Designing a helical minibinder against a Bacillaceae sporulation protein

A surface that is both acidic and oily poses an awkward chemical problem. Carboxylates are costly to pull out of water unless they find polar partners, while hydrocarbon side chains prefer nonpolar company. The target here, a Bacillaceae sporulation protein or possibly one domain of it, offered both kinds of surface to a 93-residue minibinder.

Target sequence: MFKKVISSIGFGNITIDTKLNDDTFRPGDTASGVVEINGGIYEKKINGIILTLLTKYEADKEDSDFSYHEKVVSEHEMTSDLVIPPKKQISLPFMLQIPADQPLSDEQTETVLRTKLLVSQAIDPVDEDTIIIQ

Starting binder: NRQARLLKIQIRSIMRQFRKFQKQYQKILRLIQKMADDGDDDDDEIDALYEIAQRTKRVYMNKFQRLYNRVRSRAGGDAEVDAELDALEALMQ

Predicted structure:
């Protein structure tokens, strides 16, 4: 019960903090930083790490709440069989090319870098960071 | 004022993420308390869950502080931006 509950929640065991060196870019720039992975109580195997650059659009419908629609711009897998020891922090450097035709940020268009850890038989941990394209 | 608009986008994104974190964190704490109250789990396992929750909170709070500091370092030229930053700071306390 205990381990099953932790696995099904996907929160409070392994955590991610993707630390960008800068959060503001022009189209065509290179984003860089580190993916910081913090282990929990138990050792955990990571089957891969997915970096997804996506654009979120606000759609304002008549008399309704705003809803976000996502468009994946690019996706990069940092393929590794990685074992995260308990209570340890692992930092993995990354670089990501921002497309030359990346839409600019505005009040209706948000650009997000999503980091996902692929774990077996659990909800994959996710971290999101908003970046500005100008 | 284009720079002020972009800063507001960042501030509002941070506020949205922080509120989402608060809801998730409270949900985790309630789940751990329920498991503790049921008495089926070992005390060491319950303590380990609270330790994870505290470590998770520390990671997120460090992230939100880092994001806030970065935006604050760019602010100071617009009263609306400063007000939104003050609101974000108050929310994070």
């Amino acid at each position: 019960m205990f381990k099953k509950v932790i696995s099904s929640i996907g929160f409070g065991n392994i955590t991610i903090d993707t630390k960008l060196n800068d959060d503001t870019f022009r189209p065509g720039d290179t984003a860089s930083g580190v993916v910081e992975i913090n282990g929990g109580i138990y050792e955990k195997k990571i089957n891969g790490i997915i970096l997804t650059l996506l654009t979120k659009y606000e759609a304002d419908k008549e008399d309704s709440d705003f809803s976000y629609h996502e468009k994946v711009v690019s996706e990069h897998e940092m393929t590794s069989d990685l074992v995260i020891p308990p209570k340890k922090q692992i930092s993995l450097p990354f670089m990501l090319q921002i497309p030359a035709d990346q839409p600019l940020s505005d009040e209706q268009t948000e650009t997000v870098l999503r980091t996902k850890l692929l774990v077996s038989q659990a909800i994959d941990p996710v971290d999101e960071d908003t970046i500005i394209i100008q | 004022n284009r720079q002020a608009r972009l800063l507001k986008i960042q501030i509002r994104s941070i506020m949205r993420q922080f509120r989402k974190f608060q809801k998730q964190y409270q949900k985790i704490l309630r789940l751990i308390q329920k498991m503790a109250d049921d008495g089926d789990d070992d005390d060491d396992e319950i303590d380990a869950l609270y330790e994870i929750a505290q470590r998770t909170k520390r990671v997120y709070m460090n992230k939100f502080q880092r994001l806030y500091n970065r935006v604050r370092s760019r602010a100071g030229g617009d009263a609306e931006v400063d007000a939104e930053l003050d609101a974000l700071e108050a929310l994070m306390q």

All structures and outcomes described here were predicted by a model, and none came from an experiment.

At the start, binder helix 1 lay against target Asp106, Glu107, Glu110 and Ile132. Helix 2 presented basic side chains to target Asp17, Asp22, Asp23, Asp127 and Asp129, and both helices reached the hydrophobic stretch from target Phe2 to Phe11. Each variant was built on the baseline, the best design up to that point, and compared with it. Substitutions always refer to the binder.

1. With p.Arg2Lys/p.Ile9Lys/p.Ser13Asn, computed binding went down. On helix 1, Lys9 formed salt bridges with target Glu58 and Glu110 but gave up the isoleucine's packing on target Asp106 and Ile132. Asn13 lost the serine's hydrogen bonds to target Glu110 and Thr130, and Lys2 found no steady partner. The new charge pairs apparently did not repay those losses.

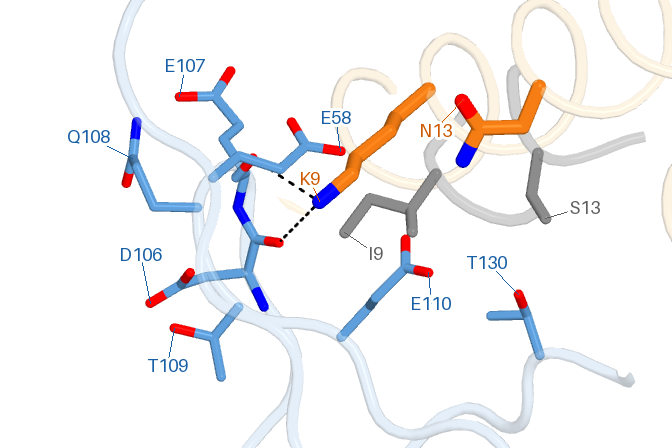
Binder p.Ile9Lys/p.Ser13Asn near target Glu58, Glu107, Glu110 and Thr130, with old side chains in gray, new ones in orange and target residues in blue. The close-ups each come from a single predicted structure, whose polar contacts are dashed; only those that persist from model to model count as bonds in the text.

2. The variant p.Gln10Phe/p.Ile28Gln/p.Arg66His was far inferior by the score. Phe10 traded a hydrogen bond to target Asp23 for packing and left target Ile132, while Gln28 kept target Phe11 but lost target Ile9. On helix 2, the shorter, mostly neutral His66 did not maintain the arginine's salt bridge to target Asp17.

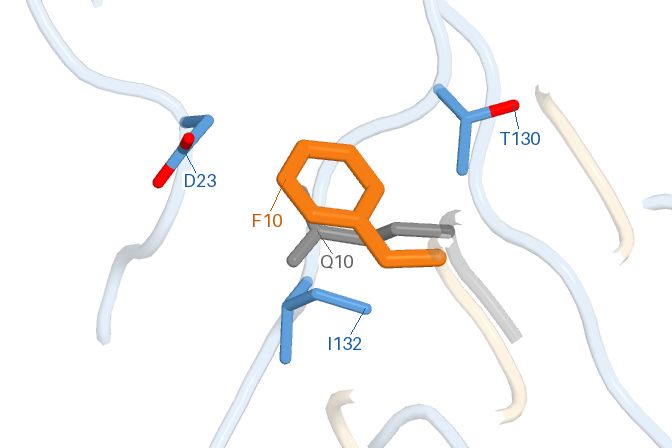
Binder p.Gln10Phe beside target Asp23, Thr130 and Ile132.

3. Computed binding fell sharply for p.Asp41Asn/p.Glu51Lys/p.Lys63Gln, and the complex could not be placed reliably. Binder Asp41 and Glu51 had lacked steady contacts, whereas Lys63 on helix 2 had bridged target Asp127 and Asp129 and hydrogen-bonded to the backbone of target Glu128. Removing its charge was the likeliest cause.

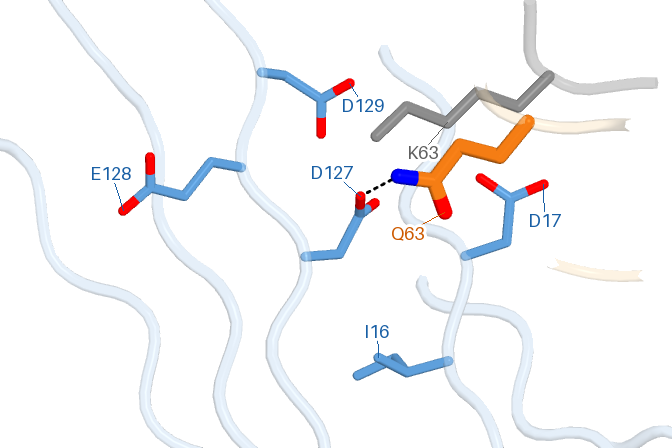
Binder p.Lys63Gln with target Asp17, Asp127, Glu128 and Asp129.

4. For p.Gln3Arg/p.Ile9Met/p.Arg70Asn, the score was far inferior. Flexible Met9 packed on target Glu110 in place of Asp106, Glu107 and Ile132, and Arg3 made no lasting contact. Asn70 barely reached target Asp23, losing the arginine's salt bridge there and its hydrogen bond to the backbone of target Leu20. Both helices thus gave up contacts.

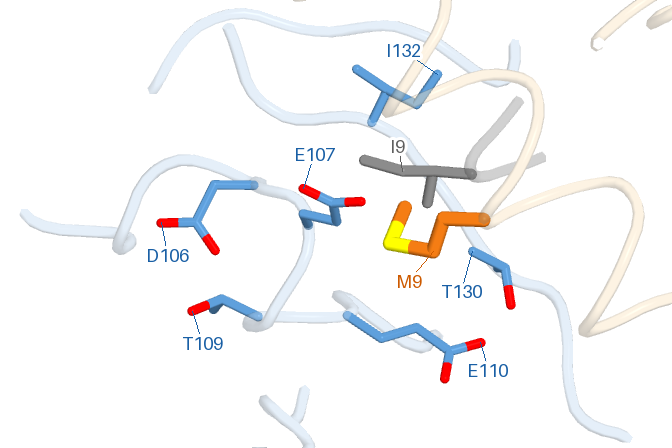
Binder p.Ile9Met among target Asp106, Glu107, Glu110 and Ile132.

5. The combination p.Tyr25Val/p.Lys63Arg/p.Arg74Gln sent computed binding steeply down. Val25 packed on target Phe11, and Arg63 kept the lysine's contacts while adding a salt bridge to target Asp17. The visible loss was at Gln74, which gave up salt bridges to target Asp22 and Asp23. That may explain the drop, although a hidden cost of the bulkier Arg63 could not be excluded.

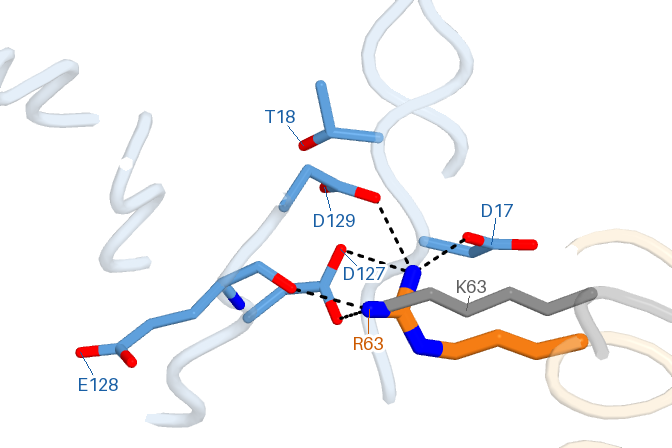
Binder p.Lys63Arg facing target Asp17, Asp127, Glu128 and Asp129.

6. By the score, p.Leu49Gly/p.Glu51Asp/p.Tyr60Asp was inferior. Gly49 removed the leucine's packing on target Phe2 and Ile6, and glycine also tends to loosen a helix. Neither Asp51 nor Asp60 engaged the target. Farther along helix 2, binder Arg74 lost its salt bridge to target Asp22.

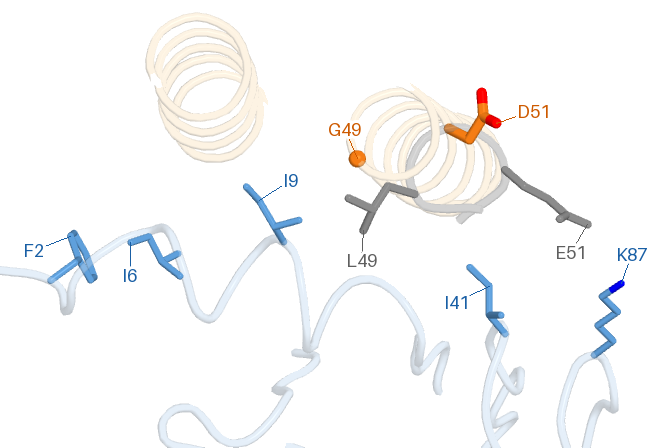
Binder p.Leu49Gly/p.Glu51Asp with target Phe2, Ile6, Ile9 and Lys87.

7. With p.Arg5Met/p.Gln10Leu/p.Val59Ile, computed binding went up, and this variant became the baseline. Met5 replaced a salt bridge to target Glu107 with packing on Asp106 and Glu107. Leu10 dropped a hydrogen bond to target Asp23 but covered both Thr130 and Ile132. On helix 2, Ile59 packed on target Asn38, which valine had only grazed. Closer packing plausibly outweighed the lost polar contacts, though no single substitution could be credited.

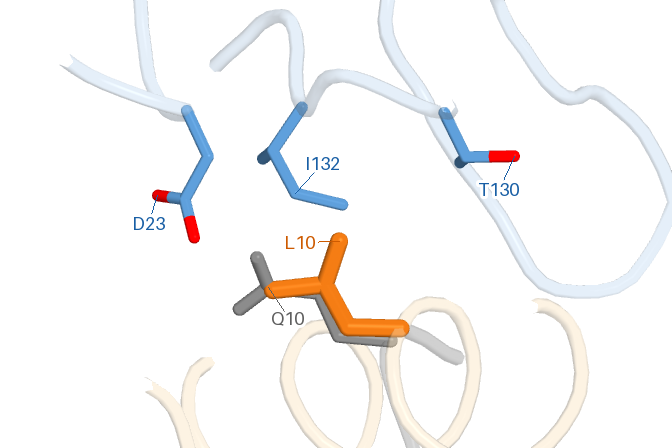
Binder p.Gln10Leu beside target Asp23, Thr130 and Ile132.

8. The variant p.Leu49Val/p.Ile59Tyr/p.Arg66Tyr proved far inferior by the score. Shorter Val49 held target Phe2 but no longer reached Ile6. Tyr59 packed on target Asp17 instead of Asn38, and Tyr66 lost both the salt bridge to target Asp17 and the packing on Lys19. Aromatic bulk seemed a poor replacement for a charge partner.

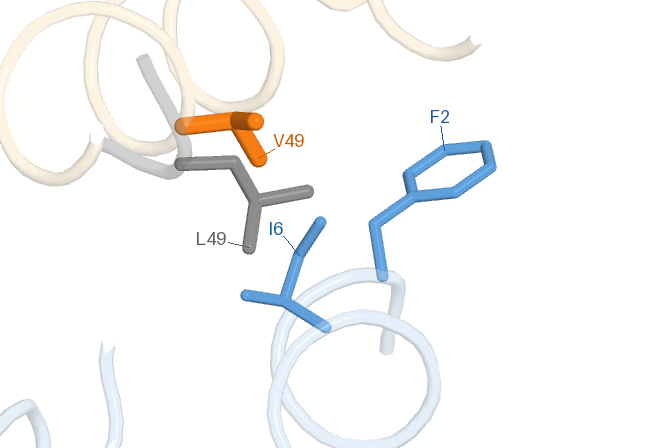
Binder p.Leu49Val next to target Phe2 and Ile6.

9. A large fall in computed binding followed p.Ser13Tyr/p.Arg16His/p.Gln17Asn, all on helix 1. Tyr13 exchanged a hydrogen bond to target Thr130 for one to the backbone of Glu128 and added packing on Asp129. His16 lost the salt bridge to target Glu110, and Asn17 made no steady contact. Binder Leu10 also slipped off target Thr130, perhaps crowded by the tyrosine.

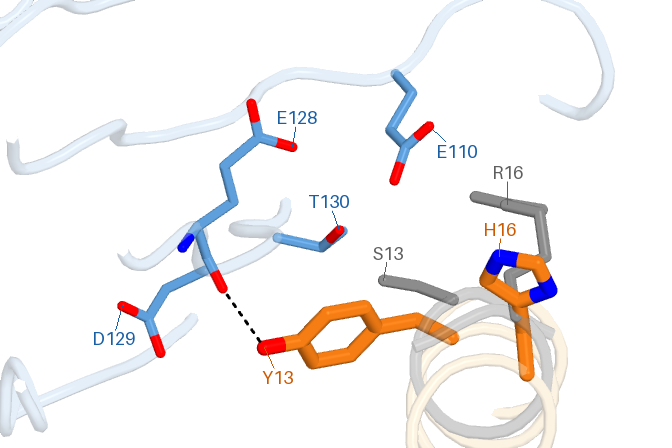
Binder p.Ser13Tyr/p.Arg16His near target Glu110, Glu128, Asp129 and Thr130.

10. After p.Gln17Met/p.Leu31Asp/p.Glu45Lys, computed binding was essentially unchanged, and the baseline stayed. Met17 only brushed target Glu128, as glutamine had, and Asp31 lost the leucine's contact with target Ile9. Lys45 packed on target Phe2 just as glutamate had, suggesting that this contact depended on the carbon chain more than the charge.

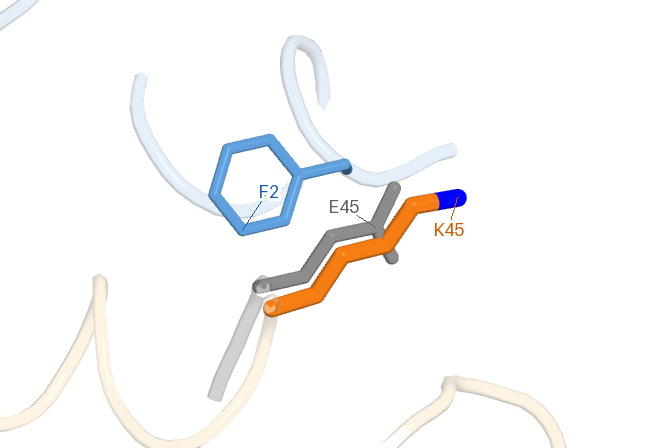
Binder p.Glu45Lys against target Phe2.

11. The score marked p.Gln24Ile/p.Glu51Ser/p.Arg66His as inferior. Ile24, although more hydrophobic than glutamine, lost the packing on target Phe11. Ser51 gave up a faint contact with target Lys87. His66 again failed to engage target Asp17, suggesting that arginine's salt bridge was worth its proximity to the like-charged target Lys19.

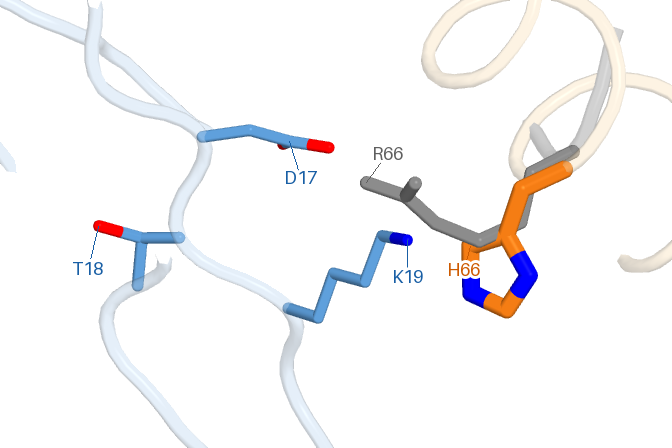
Binder p.Arg66His opposite target Asp17, Thr18 and Lys19.

12. With p.Arg55Tyr/p.Lys63Glu/p.Arg74Asn, computed binding dropped steeply and no dependable arrangement of the complex emerged. Binder Arg55 had hydrogen-bonded to the backbone of target Gly39, and Arg74 had engaged target Asp23 and Thr24. Besides removing these side chains, the variant put a negative charge where Lys63 had faced target Asp127 and Asp129, probably turning attraction into repulsion.

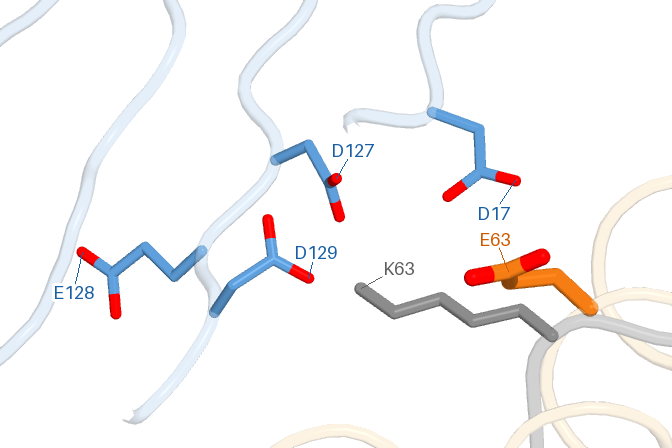
Binder p.Lys63Glu with target Asp17, Asp127, Glu128 and Asp129.

13. The set p.Arg16Ile/p.Lys63Gly/p.Arg66Leu was far inferior by the score, with no trustworthy placement on the target. The original side chains had formed salt bridges to target Glu110, to Asp127 and Asp129, and to Asp17, respectively. None of the replacements could pair with a carboxylate, which probably left too little to orient the helices.

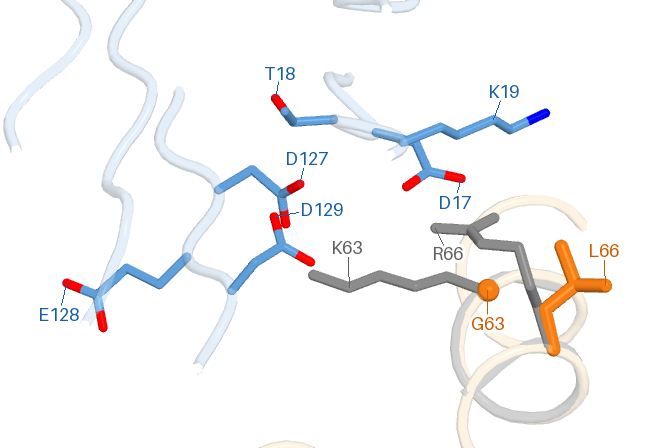
Binder p.Lys63Gly/p.Arg66Leu, laid onto the baseline's pose, near target Asp17, Lys19, Asp127 and Asp129.

14. Computed binding declined with p.Arg2Tyr/p.Leu10Met/p.Arg70Glu. Tyr2 packed on target Gln134, which arginine had barely met, and Met10 kept the leucine's contacts while adding target Asp23. Glu70, however, lost the hydrogen bond to the backbone of target Leu20 and placed a negative charge beside Asp23, the most plausible liability.

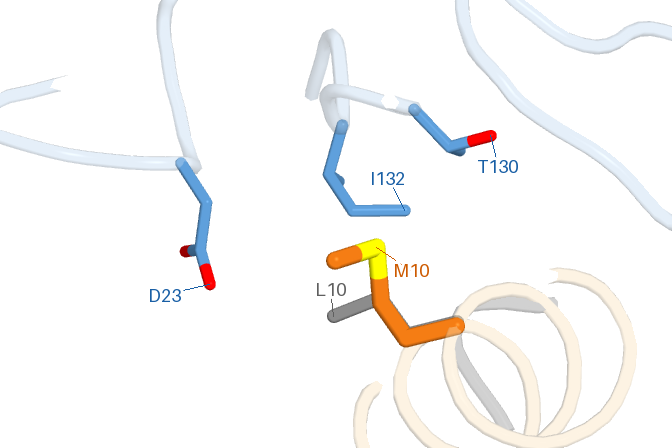
Binder p.Leu10Met beside target Asp23, Thr130 and Ile132.

15. For p.Leu49Phe/p.Glu51Ala/p.Lys63Gln, computed binding went down a long way. Phe49 preserved the packing on target Phe2 and Ile6, and Ala51 lost only a marginal contact with target Lys87. Gln63 still touched target Asp17 but lost the salt bridges to Asp127 and Asp129 and the hydrogen bond to the Glu128 backbone. A neutral amide again seemed unable to replace the lysine.

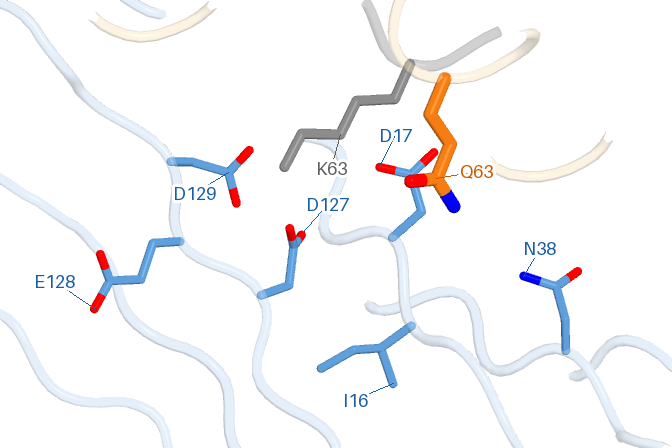
Binder p.Lys63Gln near target Asp17, Asn38, Asp127, Glu128 and Asp129.

16. The variant p.Arg16Asp/p.Leu49Ile/p.Lys63Ala came out far inferior by the score, and its position on the target was uncertain. Asp16 reversed the charge that had paired with target Glu110, and Ala63 removed the partner of target Asp127 and Asp129. Beside those changes, the effect of swapping leucine for isoleucine near target Phe2 and Ile6 could not be read.

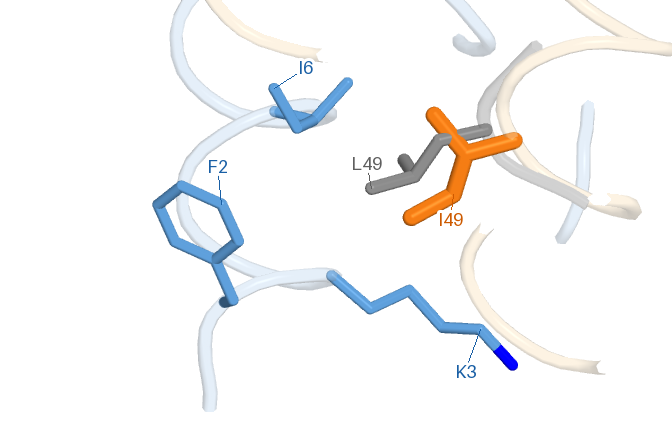
Binder p.Leu49Ile with target Phe2, Lys3 and Ile6.

17. By the score, p.Arg2Tyr/p.Ile52Asn/p.Tyr60Lys was superior, and it became the baseline. Tyr2 again packed on target Gln134. On helix 2, Asn52 kept target Ile41 but released Ile6 and Gly12, while Lys60 exchanged packing on target Phe11 for a salt bridge to Asp127. A second lysine at this acidic cluster offered a reasonable explanation, consistent with the decline when position 60 carried aspartate, but its effect was not isolated.

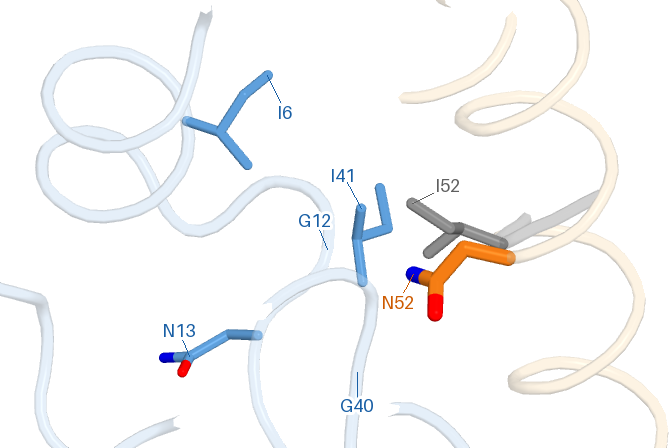
Binder p.Ile52Asn among target Ile6, Gly12, Gly40 and Ile41.

18. With p.Gln3Ala/p.Leu6Phe/p.Arg70Tyr, computed binding went down. Ala3 lost a slight contact with target Gln134, and Phe6 added target Ser105 to the leucine's partners, Ile132 and Gln134. Tyr70 hydrogen-bonded to target Asp23 but no longer to the Leu20 backbone, and binder Lys60 lost its salt bridge to target Asp127. Those polar losses may have outweighed the added packing.

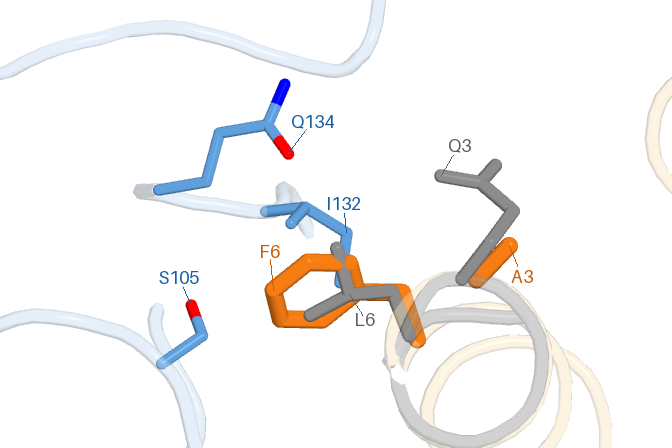
Binder p.Gln3Ala/p.Leu6Phe near target Ser105, Ile132 and Gln134.

The best design was variant 17, which carried p.Arg2Tyr/p.Arg5Met/p.Gln10Leu/p.Ile52Asn/p.Val59Ile/p.Tyr60Lys. It was far superior to the starting binder by the score, and its interface was predicted with confidence.

Final binder: NYQAMLLKILIRSIMRQFRKFQKQYQKILRLIQKMADDGDDDDDEIDALYENAQRTKRIKMNKFQRLYNRVRSRAGGDAEVDAELDALEALMQ

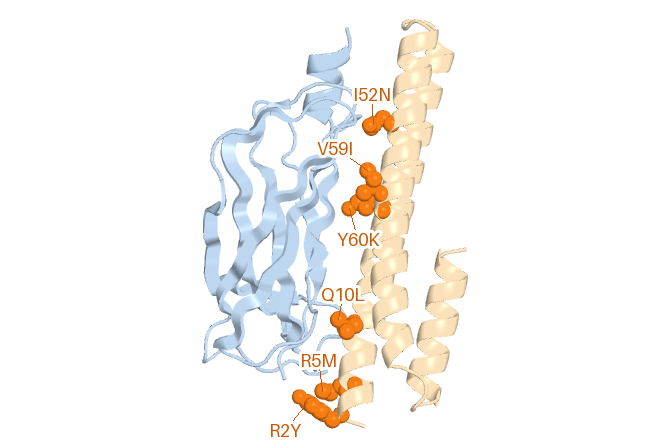
The whole final complex, with the target in pale blue, the binder in pale orange and side chains that differ from the start as orange spheres.

Because substitutions came in threes, the lessons for single positions remain inferences. The predictions most clearly favored a row of basic side chains on helix 2: binder Lys60 and Lys63 at target Asp127 and Asp129, Arg66 at target Asp17, and Arg70 and Arg74 around target Leu20, Asp23 and Thr24. Every variant that replaced Lys63 was far inferior by the score, even the one with arginine. On helix 1, Arg16 was favored opposite target Glu110.

Elsewhere, the predictions favored well-fitted packing: binder Met5, Leu6, Ile9 and Leu10 over the patch around target Asp106 and Ile132, a small serine at 13 against target Thr130, Leu49 by target Ile6, and Ile59 by target Asn38. Binder positions 17, 31 and 45 appeared tolerant. The predictions argued against acidic or neutral replacements for the basic row, against shrinking Leu49, and against adding bulk or a new salt bridge at the expense of close packing by Ile9 and Leu10.